# Minibinder edits against a Neisseriaceae LprI-domain protein

The target was a lysozyme inhibitor LprI N-terminal domain-containing protein from Neisseriaceae. Its site combined serine-rich strands, hydrophobic and acidic side chains, and nearby tyrosines.

Target sequence: MKYPILLVLLMAATAAQAASSQEYVFKDQPFESGSLSMDGKDFSISTISSRGNLCDLGGRLKNNIYRDDEGCEIHFAFSGNKVRVTTPETAQEACSKYCGFNAHFANDYYRLPVACTETAAKNSEQHFQTAYRAKQYTQAAQIKQQYLTACNSFMFITEQMRARNDLAVAYKNSGNKTACRAALQPLRRHWNDKAEHHSYVYRDAFMKELAAAKFNWNACR

Starting 67-residue minibinder: MKRLYTLSEEQKAEIRRLLRRIKNPDFKRQLTDYFNRFFFTPDGSRILVSGRRYRRILWVLEAGVKA

Folding the sequences together gives this model.
């Protein structure tokens, strides 16, 4: 075995491909949740609509197509870091049995970055809390900012809001009120939202994080 | 736990407990019917989920309980 080639290939392959190759999620759809998990030709696809309606299906692909014995047919188009999932018009009724009312799993699913996996997210949160409790507020802000930069596009809206509130508080406590407000700026589009504008699924958390964002915005005047 | 798995009996029991706590009758009926159709039948117990999906299921059910 050639030591230099094996070391380089192992580091590149294990770091880049093994950690994220099996999970694809919605991108830039923060009011919904969707995932496609692959294990060879086996798959599991699961979605939650903005109203809380569910779709779930698991099975095995043949030539990137799933078919059941009742006329459902689902196409998986793999292209780099994206999987486009579609249902032919003629198969849509047969596939609807896997979904609740007004829910669907046809969408684009994007490979989840390693930094945004559940394990990586838990580690990032632990590092943030450790730095924050040690009053290392500049370091805590850096940790949270790096996580947001890498993962914001794959996060649900209330997760984005919580992360931005934590980032804002870390910046405030570091004495950087300009960065504090910058962290909250994207939430300003929701400042006048009413509770009934939002689905019951996330309404409570959304309104709590919005109230926190307004408080933190004013504290960083 | 494997990346993809079928729901354990403990996980199914937790889902049932949350379903029973939903007060809104429309949410309770829709979600109960969904899980009965997909996860609590012999064929449905073959549906694979991920840990991420299981947590999202609990999140939806807990939201229904609070509504």
């Amino acid at each position: 075995m050639k030591y230099p080639i094996l070391l380089v290939l192992l580091m590149a392959a294990t770091a880049a491909q093994a950690a994220s190759s099996q999970e694809y999620v919605f991108k830039d759809q923060p009011f919904e949740s969707g995932s496609l998990s692959m294990d060879g030709k086996d798959f599991s696809i699961s979605t939650i609509s903005s109203r809380g309606n569910l779709c779930d299906l698991g099975g095995r692909l043949k030539n990137n197509i799933y078919r059941d014995d009742e006329g459902c047919e689902i196409h998986f188009a793999f292209s780099g870091n994206k999987v486009r999932v579609t249902t032919p018009e003629t198969a849509q009724e047969a596939c609807s049995k896997y979904c609740g009312f007004n829910a669907h799993f046809a969408n684009d699913y994007y490979r989840l970055p390693v930094a945004c996996t559940e394990t990586a997210a838990k580690n990032s949160e632990q590092h943030f809390q450790t730095a924050y409790r040690a009053k290392q507020y500049t370091q805590a802000a850096q940790i949270k900012q790096q996580y947001l930069t890498a993962c914001n596009s794959f996060m649900f809206i209330t997760e984005q809001m919580r992360a931005r509130n934590d980032l804002a508080v870390a910046y405030k406590n570091s004495g950087n009120k300009t960065a504090c407000r910058a962290a909250l700026q994207p939430l300003r589009r929701h400042w006048n939202d009413k509770a009934e504008h939002h689905s019951y699924v996330y309404r409570d958390a959304f309104m709590k994080e919005l109230a926190a964002a307004k408080f933190n915005w004013n504290a960083c005047r | 736990m494997k990346r993809l798995y079928t729901l354990s009996e403990e996980q199914k029991a937790e889902i049932r407990r949350l379903l029973r706590r939903i007060k809104n009758p429309d949410f309770k009926r829709q979600l109960t019917d969904y899980f009965n159709r997909f996860f609590f039948t012999p064929d449905g117990s073959r549906i694979l989920v991920s840990g991420r999906r299981y947590r999202r299921i609990l999140w939806v059910l807990e939201a229904g309980v609070k509504a």

All structures and outcomes here were computed, and none was measured experimentally. Each step was compared with the baseline, the best design up to that point.

## Step 1: F38->V

Binder F38, in helix 2, rested against target K97 and Y98. With F38->V, predicted binding got far better, and the variant became the baseline. Valine only grazed target D56, K97 and Y98, while binder I47 gained contact with D56. The ring had probably crowded this surface.

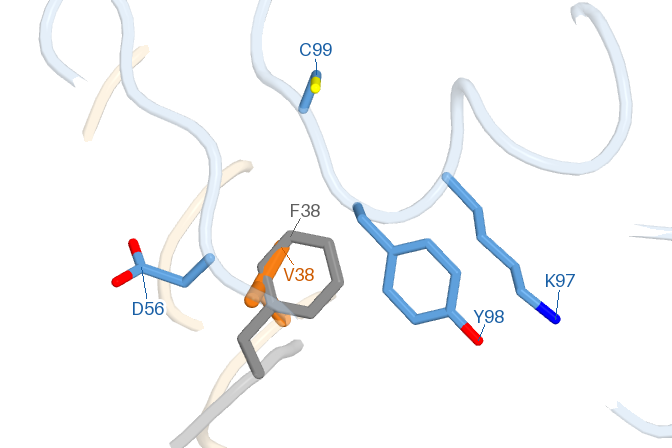
F38->V beside target D56, K97, Y98 and C99, with the old side chain gray, the new one orange and target residues blue. Each close-up shows one of several predicted models, with close polar atoms joined by dashes; the text goes by what most predictions agree on, which may be fewer bonds.

## Step 2: V38->F/R53->M

Binder V38 lay lightly against the target, while R53, in helix 4, formed a salt bridge with target D56 and hydrogen bonds to the T47 and C55 backbones. Versus the baseline, the pair was predicted to bind far worse and was dropped. The pose shifted, with F38 against target Y98 and M53 against target S33, S35, S46 and I48. Restoring the ring plausibly hurt, given step 1, but methionine's share was unresolved.

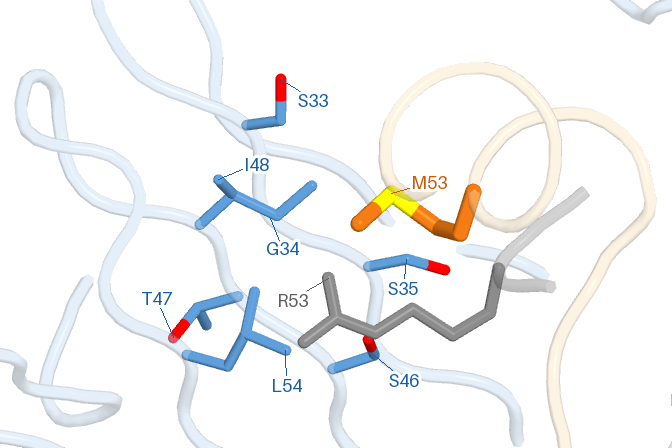
R53->M with target S33, S35, S46 and I48.

## Step 3: L48->S/R52->K

Binder loop residue L48 hydrogen-bonded through its backbone to target S44, and R52, in helix 4, brushed target E23 and E118. The result was parity in predicted affinity, so the baseline stood. Serine made no lasting contact, whereas lysine formed a salt bridge with target E23, perhaps offsetting that loss.

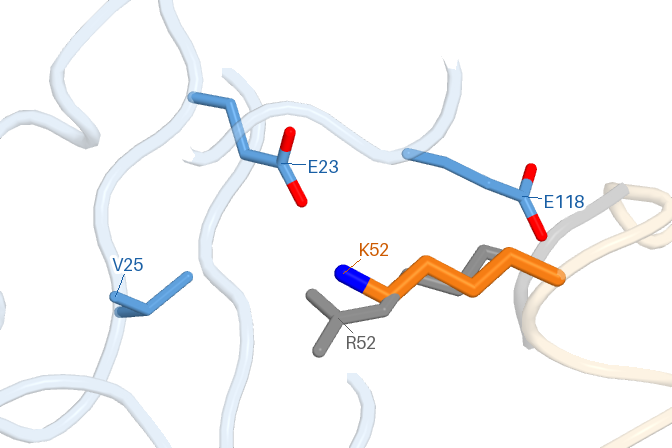
R52->K with target E23, V25 and E118.

## Step 4: K2->I/F27->I

Binder K2, in the N-terminal loop, had no stable partner, and F27, in helix 2, lay against target Y200. The modelled variant was seemingly a stronger binder, and both edits were kept. I2 skimmed target S21, and I27 still met target Y200. These contacts did not explain the gain.

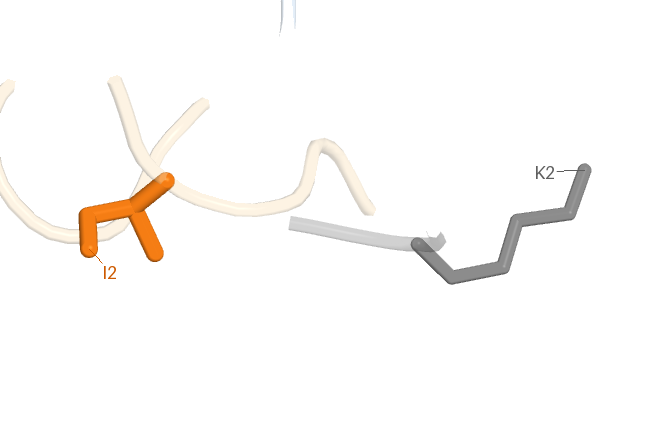
K2->I, with the old binder laid onto the new pose and no target residue near enough to draw.

## Step 5: D43->R/R53->A

Binder D43, in helix 3, lacked a steady contact, while R53 engaged target S46, T47, C55 and D56. The variant's predicted engagement with the target intensified, and it became the baseline. R43 paired with target E70 and leaned on target K97 and Y98. A53 only grazed the strands, and the binder's N-terminal loop gained contacts. Either removing an acid near target E70 or reducing bulk at binder position 53 could have helped.

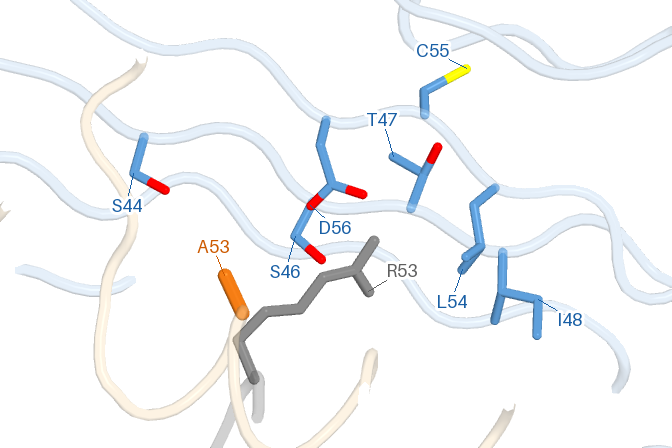
R53->A with target S44, S46, T47, C55 and D56.

## Step 6: A53->S

Binder A53 sat loosely by target S44, S46 and D56. In the model, serine appeared to leave the binder no better or worse, and alanine stayed. The hydroxyl hydrogen-bonded to target S44, but binder S50 lost its backbone bond to that residue, suggesting an even trade.

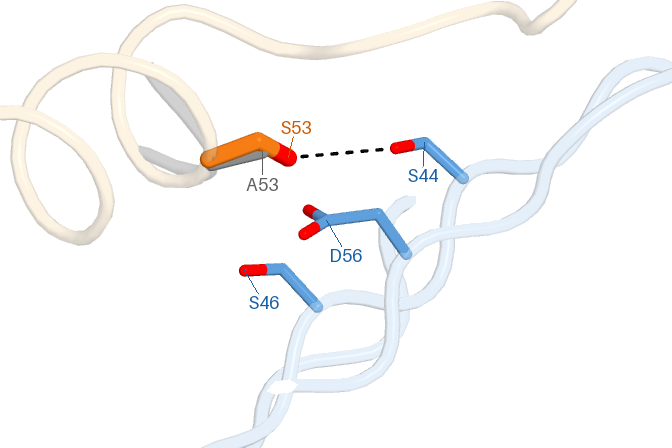
A53->S with target S44, S46 and D56.

## Step 7: I2->K/G51->D

Binder I2 contacted target Q22 and E23, while G51, in helix 4, had no regular partner. Predicted binding stayed where it was, as did the baseline. Neither new residue held a target contact, so isoleucine's packing seemed dispensable.

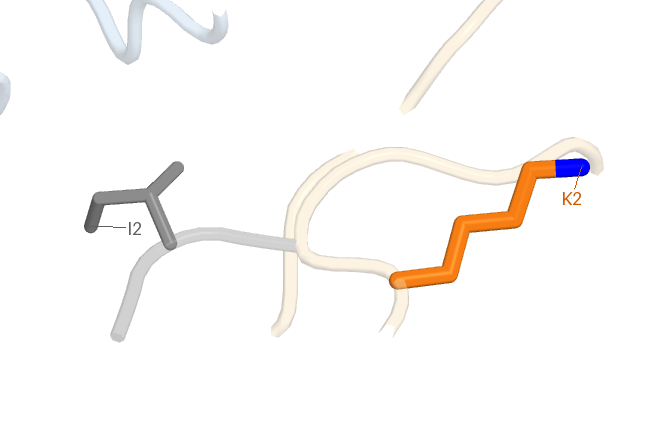
I2->K, with the old binder overlaid on the new pose and no target residue within drawing range.

## Step 8: I47->L/K66->R

Binder loop residue I47 nestled against target L57 and Y98, and K66, in helix 4, made no sustained contact. The pair was predicted to bind about as well as the baseline and was not adopted. Leucine kept the same partners and arginine found none, as might be expected of conservative edits.

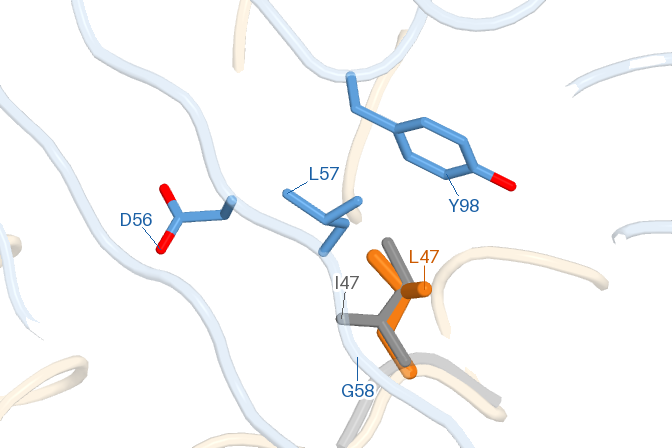
I47->L with target D56, L57, G58 and Y98.

## Step 9: I2->K/F35->M

Binder I2 touched target Q22 and E23, and F35, in helix 2, rested on target L54. Predicted affinity came out level, leaving the baseline in place. Neither replacement kept a steady contact, which suggested that the ring at binder position 35 was not essential.

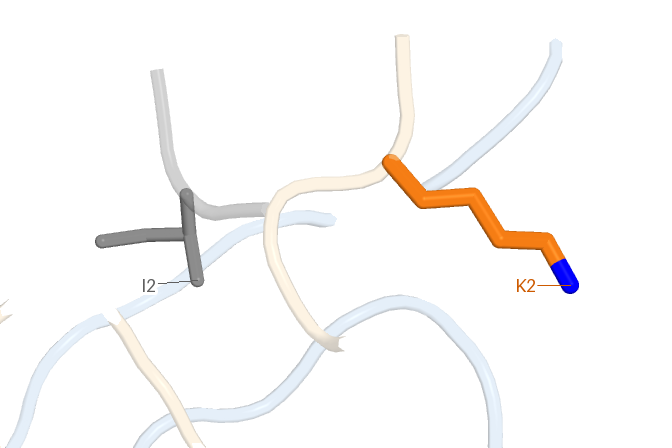
I2->K, with the old binder superposed on the new pose and no target residue close enough to show.

## Step 10: F35->K/A53->L

Binder F35 met target L54, and A53 brushed target S44, S46 and D56. Modelled in complex, the variant seemed a far weaker binder and was discarded. Lysine had no stable partner, leucine scarcely reached target S46, and binder Y34 lost its contact with target C55 and its bond to the target D56 backbone. Charge near hydrophobic target L54, bulk against the strands, or both may have unsettled the interface.

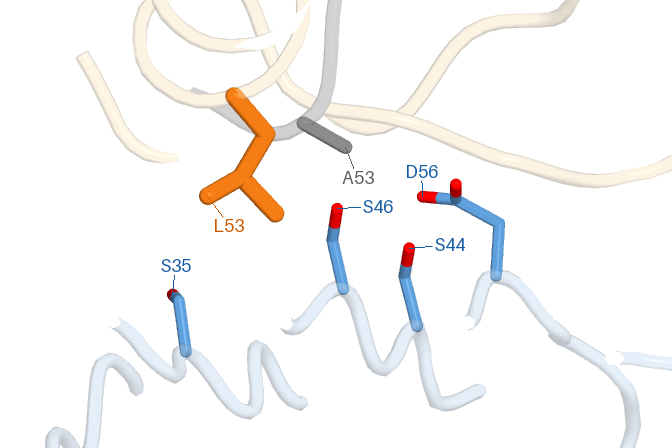
A53->L with target S35, S44, S46 and D56.

## Step 11: R46->N/R56->Q

Binder R46, in helix 3, skimmed target G58 and D69, while R56, in helix 4, hydrogen-bonded to target S33, S35 and S46. Predicted engagement remained steady, and neither edit was kept. Asparagine stayed near target G58. Glutamine still bonded to target S33 and S46, so arginine's charge appeared unnecessary there.

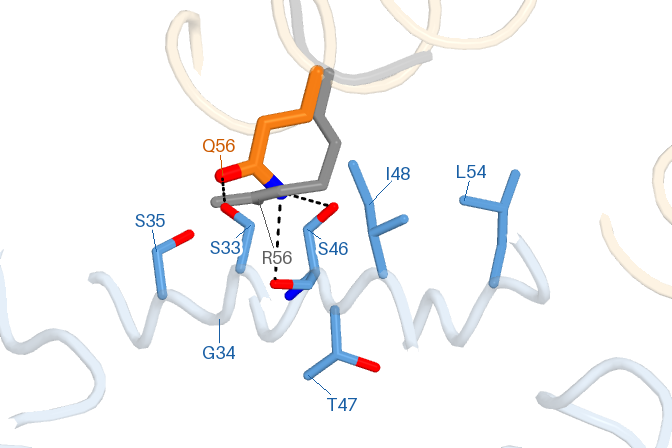
R56->Q with target S33, S35, S46 and I48.

## Step 12: R43->M/R56->V

Binder R43 formed a salt bridge with target E70, and R56 bonded to the target's serines. In the model, these edits left binding about unchanged, and the baseline held. Methionine lay along target D68, D69 and E70, while valine grazed target S46 and L54. A new salt bridge from binder R46 to target D69 may have compensated, or the lost bonds were worth little.

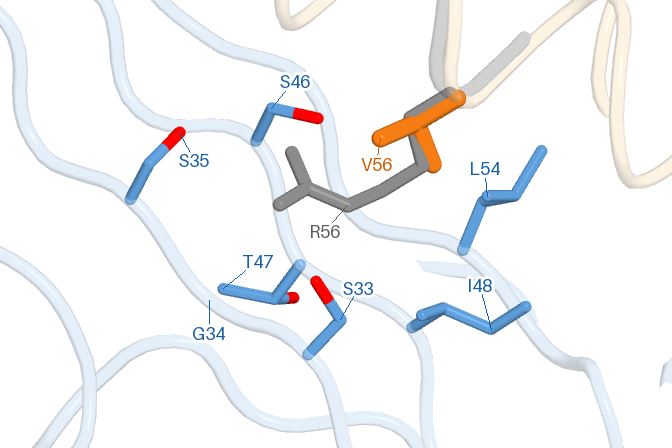
R56->V with target S33, S35, S46 and L54.

## Step 13: I2->T/R43->Q

Binder I2 lay against target Q22 and E23, and R43 against target E70, K97 and Y98. With both replaced, computed binding stayed about the same, so the baseline remained. Threonine hydrogen-bonded to target E23, glutamine brushed target E70 and K97, and binder R46 again paired with target D69. Binder position 43 apparently did not require a positive charge.

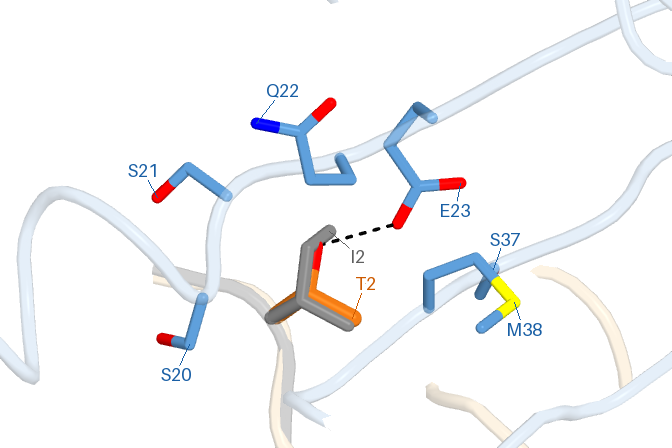
I2->T with target S21, Q22, E23 and S37.

## Step 14: R56->V

Binder R56, edited alone here, bonded to target S33, S35 and S46 and lay across target T47 and I48. The variant was predicted to bind about as well as the baseline, which was retained. Valine made only glancing contact with target S46 and L54. Arginine's hydrogen bonds may have barely repaid the cost of shedding water.

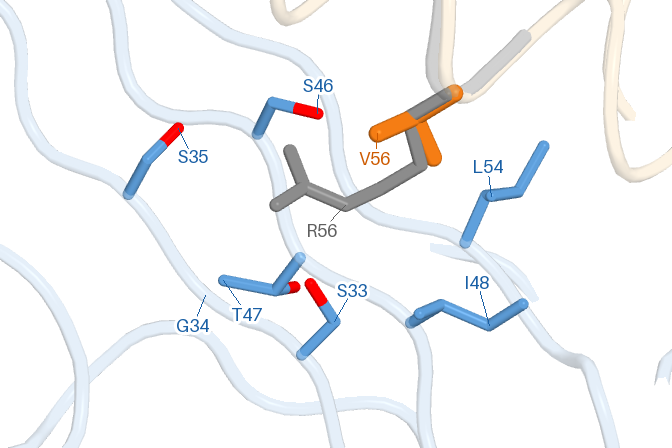
R56->V with target S33, S35, S46, T47 and I48.

## Step 15: R37->I/R55->K

Binder R37, in helix 2, hydrogen-bonded to the target C99 backbone, and R55, in helix 4, paired with target E118. Predicted affinity was at parity, and the edits were set aside. Isoleucine merely brushed target K97, while lysine preserved the salt bridge. The backbone bond seemed expendable.

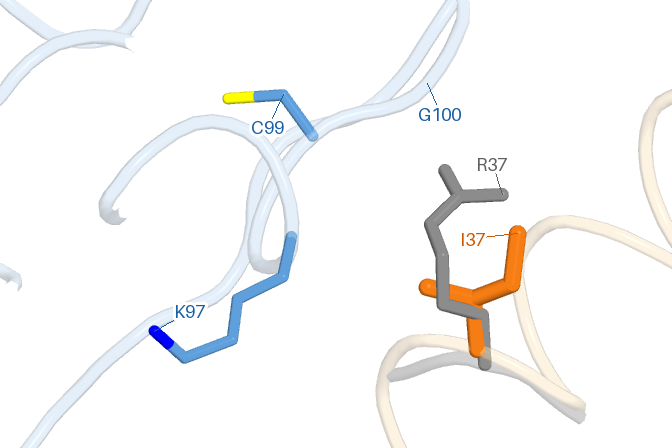
R37->I with target K97, C99 and G100.

## Step 16: V38->M/F39->L

In helix 2, binder V38 touched target Y98 and F39 touched target D56. The modelled variant was seemingly a weaker binder and was not carried forward. Methionine reached target D56, while leucine held no steady contact. Renewed crowding at binder position 38 would fit steps 1 and 2, but losing the F39 ring could also have mattered.

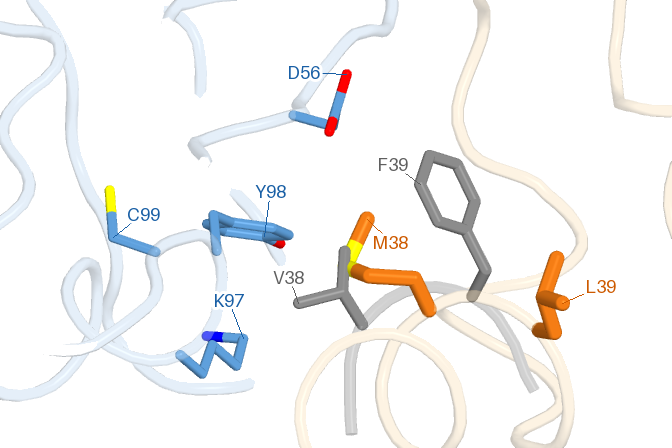
V38->M/F39->L with target D56, K97, Y98 and C99.

## K2->I/F27->I/F38->V/D43->R/R53->A

The best design came from step 5 and carried these five edits. It was predicted to bind far better than the start, with a confidently modelled interface.

Final sequence: MIRLYTLSEEQKAEIRRLLRRIKNPDIKRQLTDYFNRVFFTPRGSRILVSGRAYRRILWVLEAGVKA

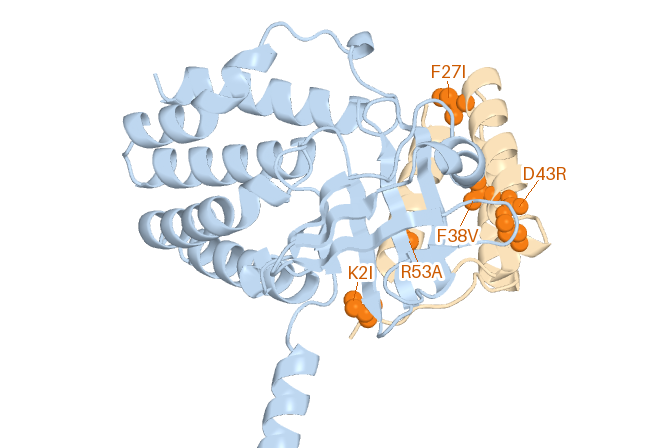
The whole final complex, with the target pale blue, the binder pale orange and side chains that differ from the start as orange spheres.

## What the predictions favored

The modelled interface rested on binder Y34 against target L54, C55, D56 and C99, and on binder W59, V60 and A63 across the hydrophobic surface around target I48 and V201. Binder L4 also lay on the strands, and the L48 and S50 backbones bonded to target S44. Of these binder residues only L48 was edited, so the importance of the others was inferred from contacts.

The clearest preference was for compact valine over phenylalanine at binder position 38, beside target Y98. The favored designs also had small alanine or serine at 53, isoleucine at 27, phenylalanine at 39, hydrophobic residues at 35 and 47, and a positive charge at 55 facing target E118. Binder positions 2, 37, 43 and 56 tolerated quite different side chains. That tolerance hinted that F27->I and R53->A mattered in their pairs, although neither was tested alone and removing binder D43 may itself have helped.

The predictions argued against a bulky ring at binder position 38, methionine there combined with leucine at 39, and lysine at 35 combined with leucine at 53. Overall, they seemed to favor an uncrowded fit near target D56 and Y98 over additional polar bonds.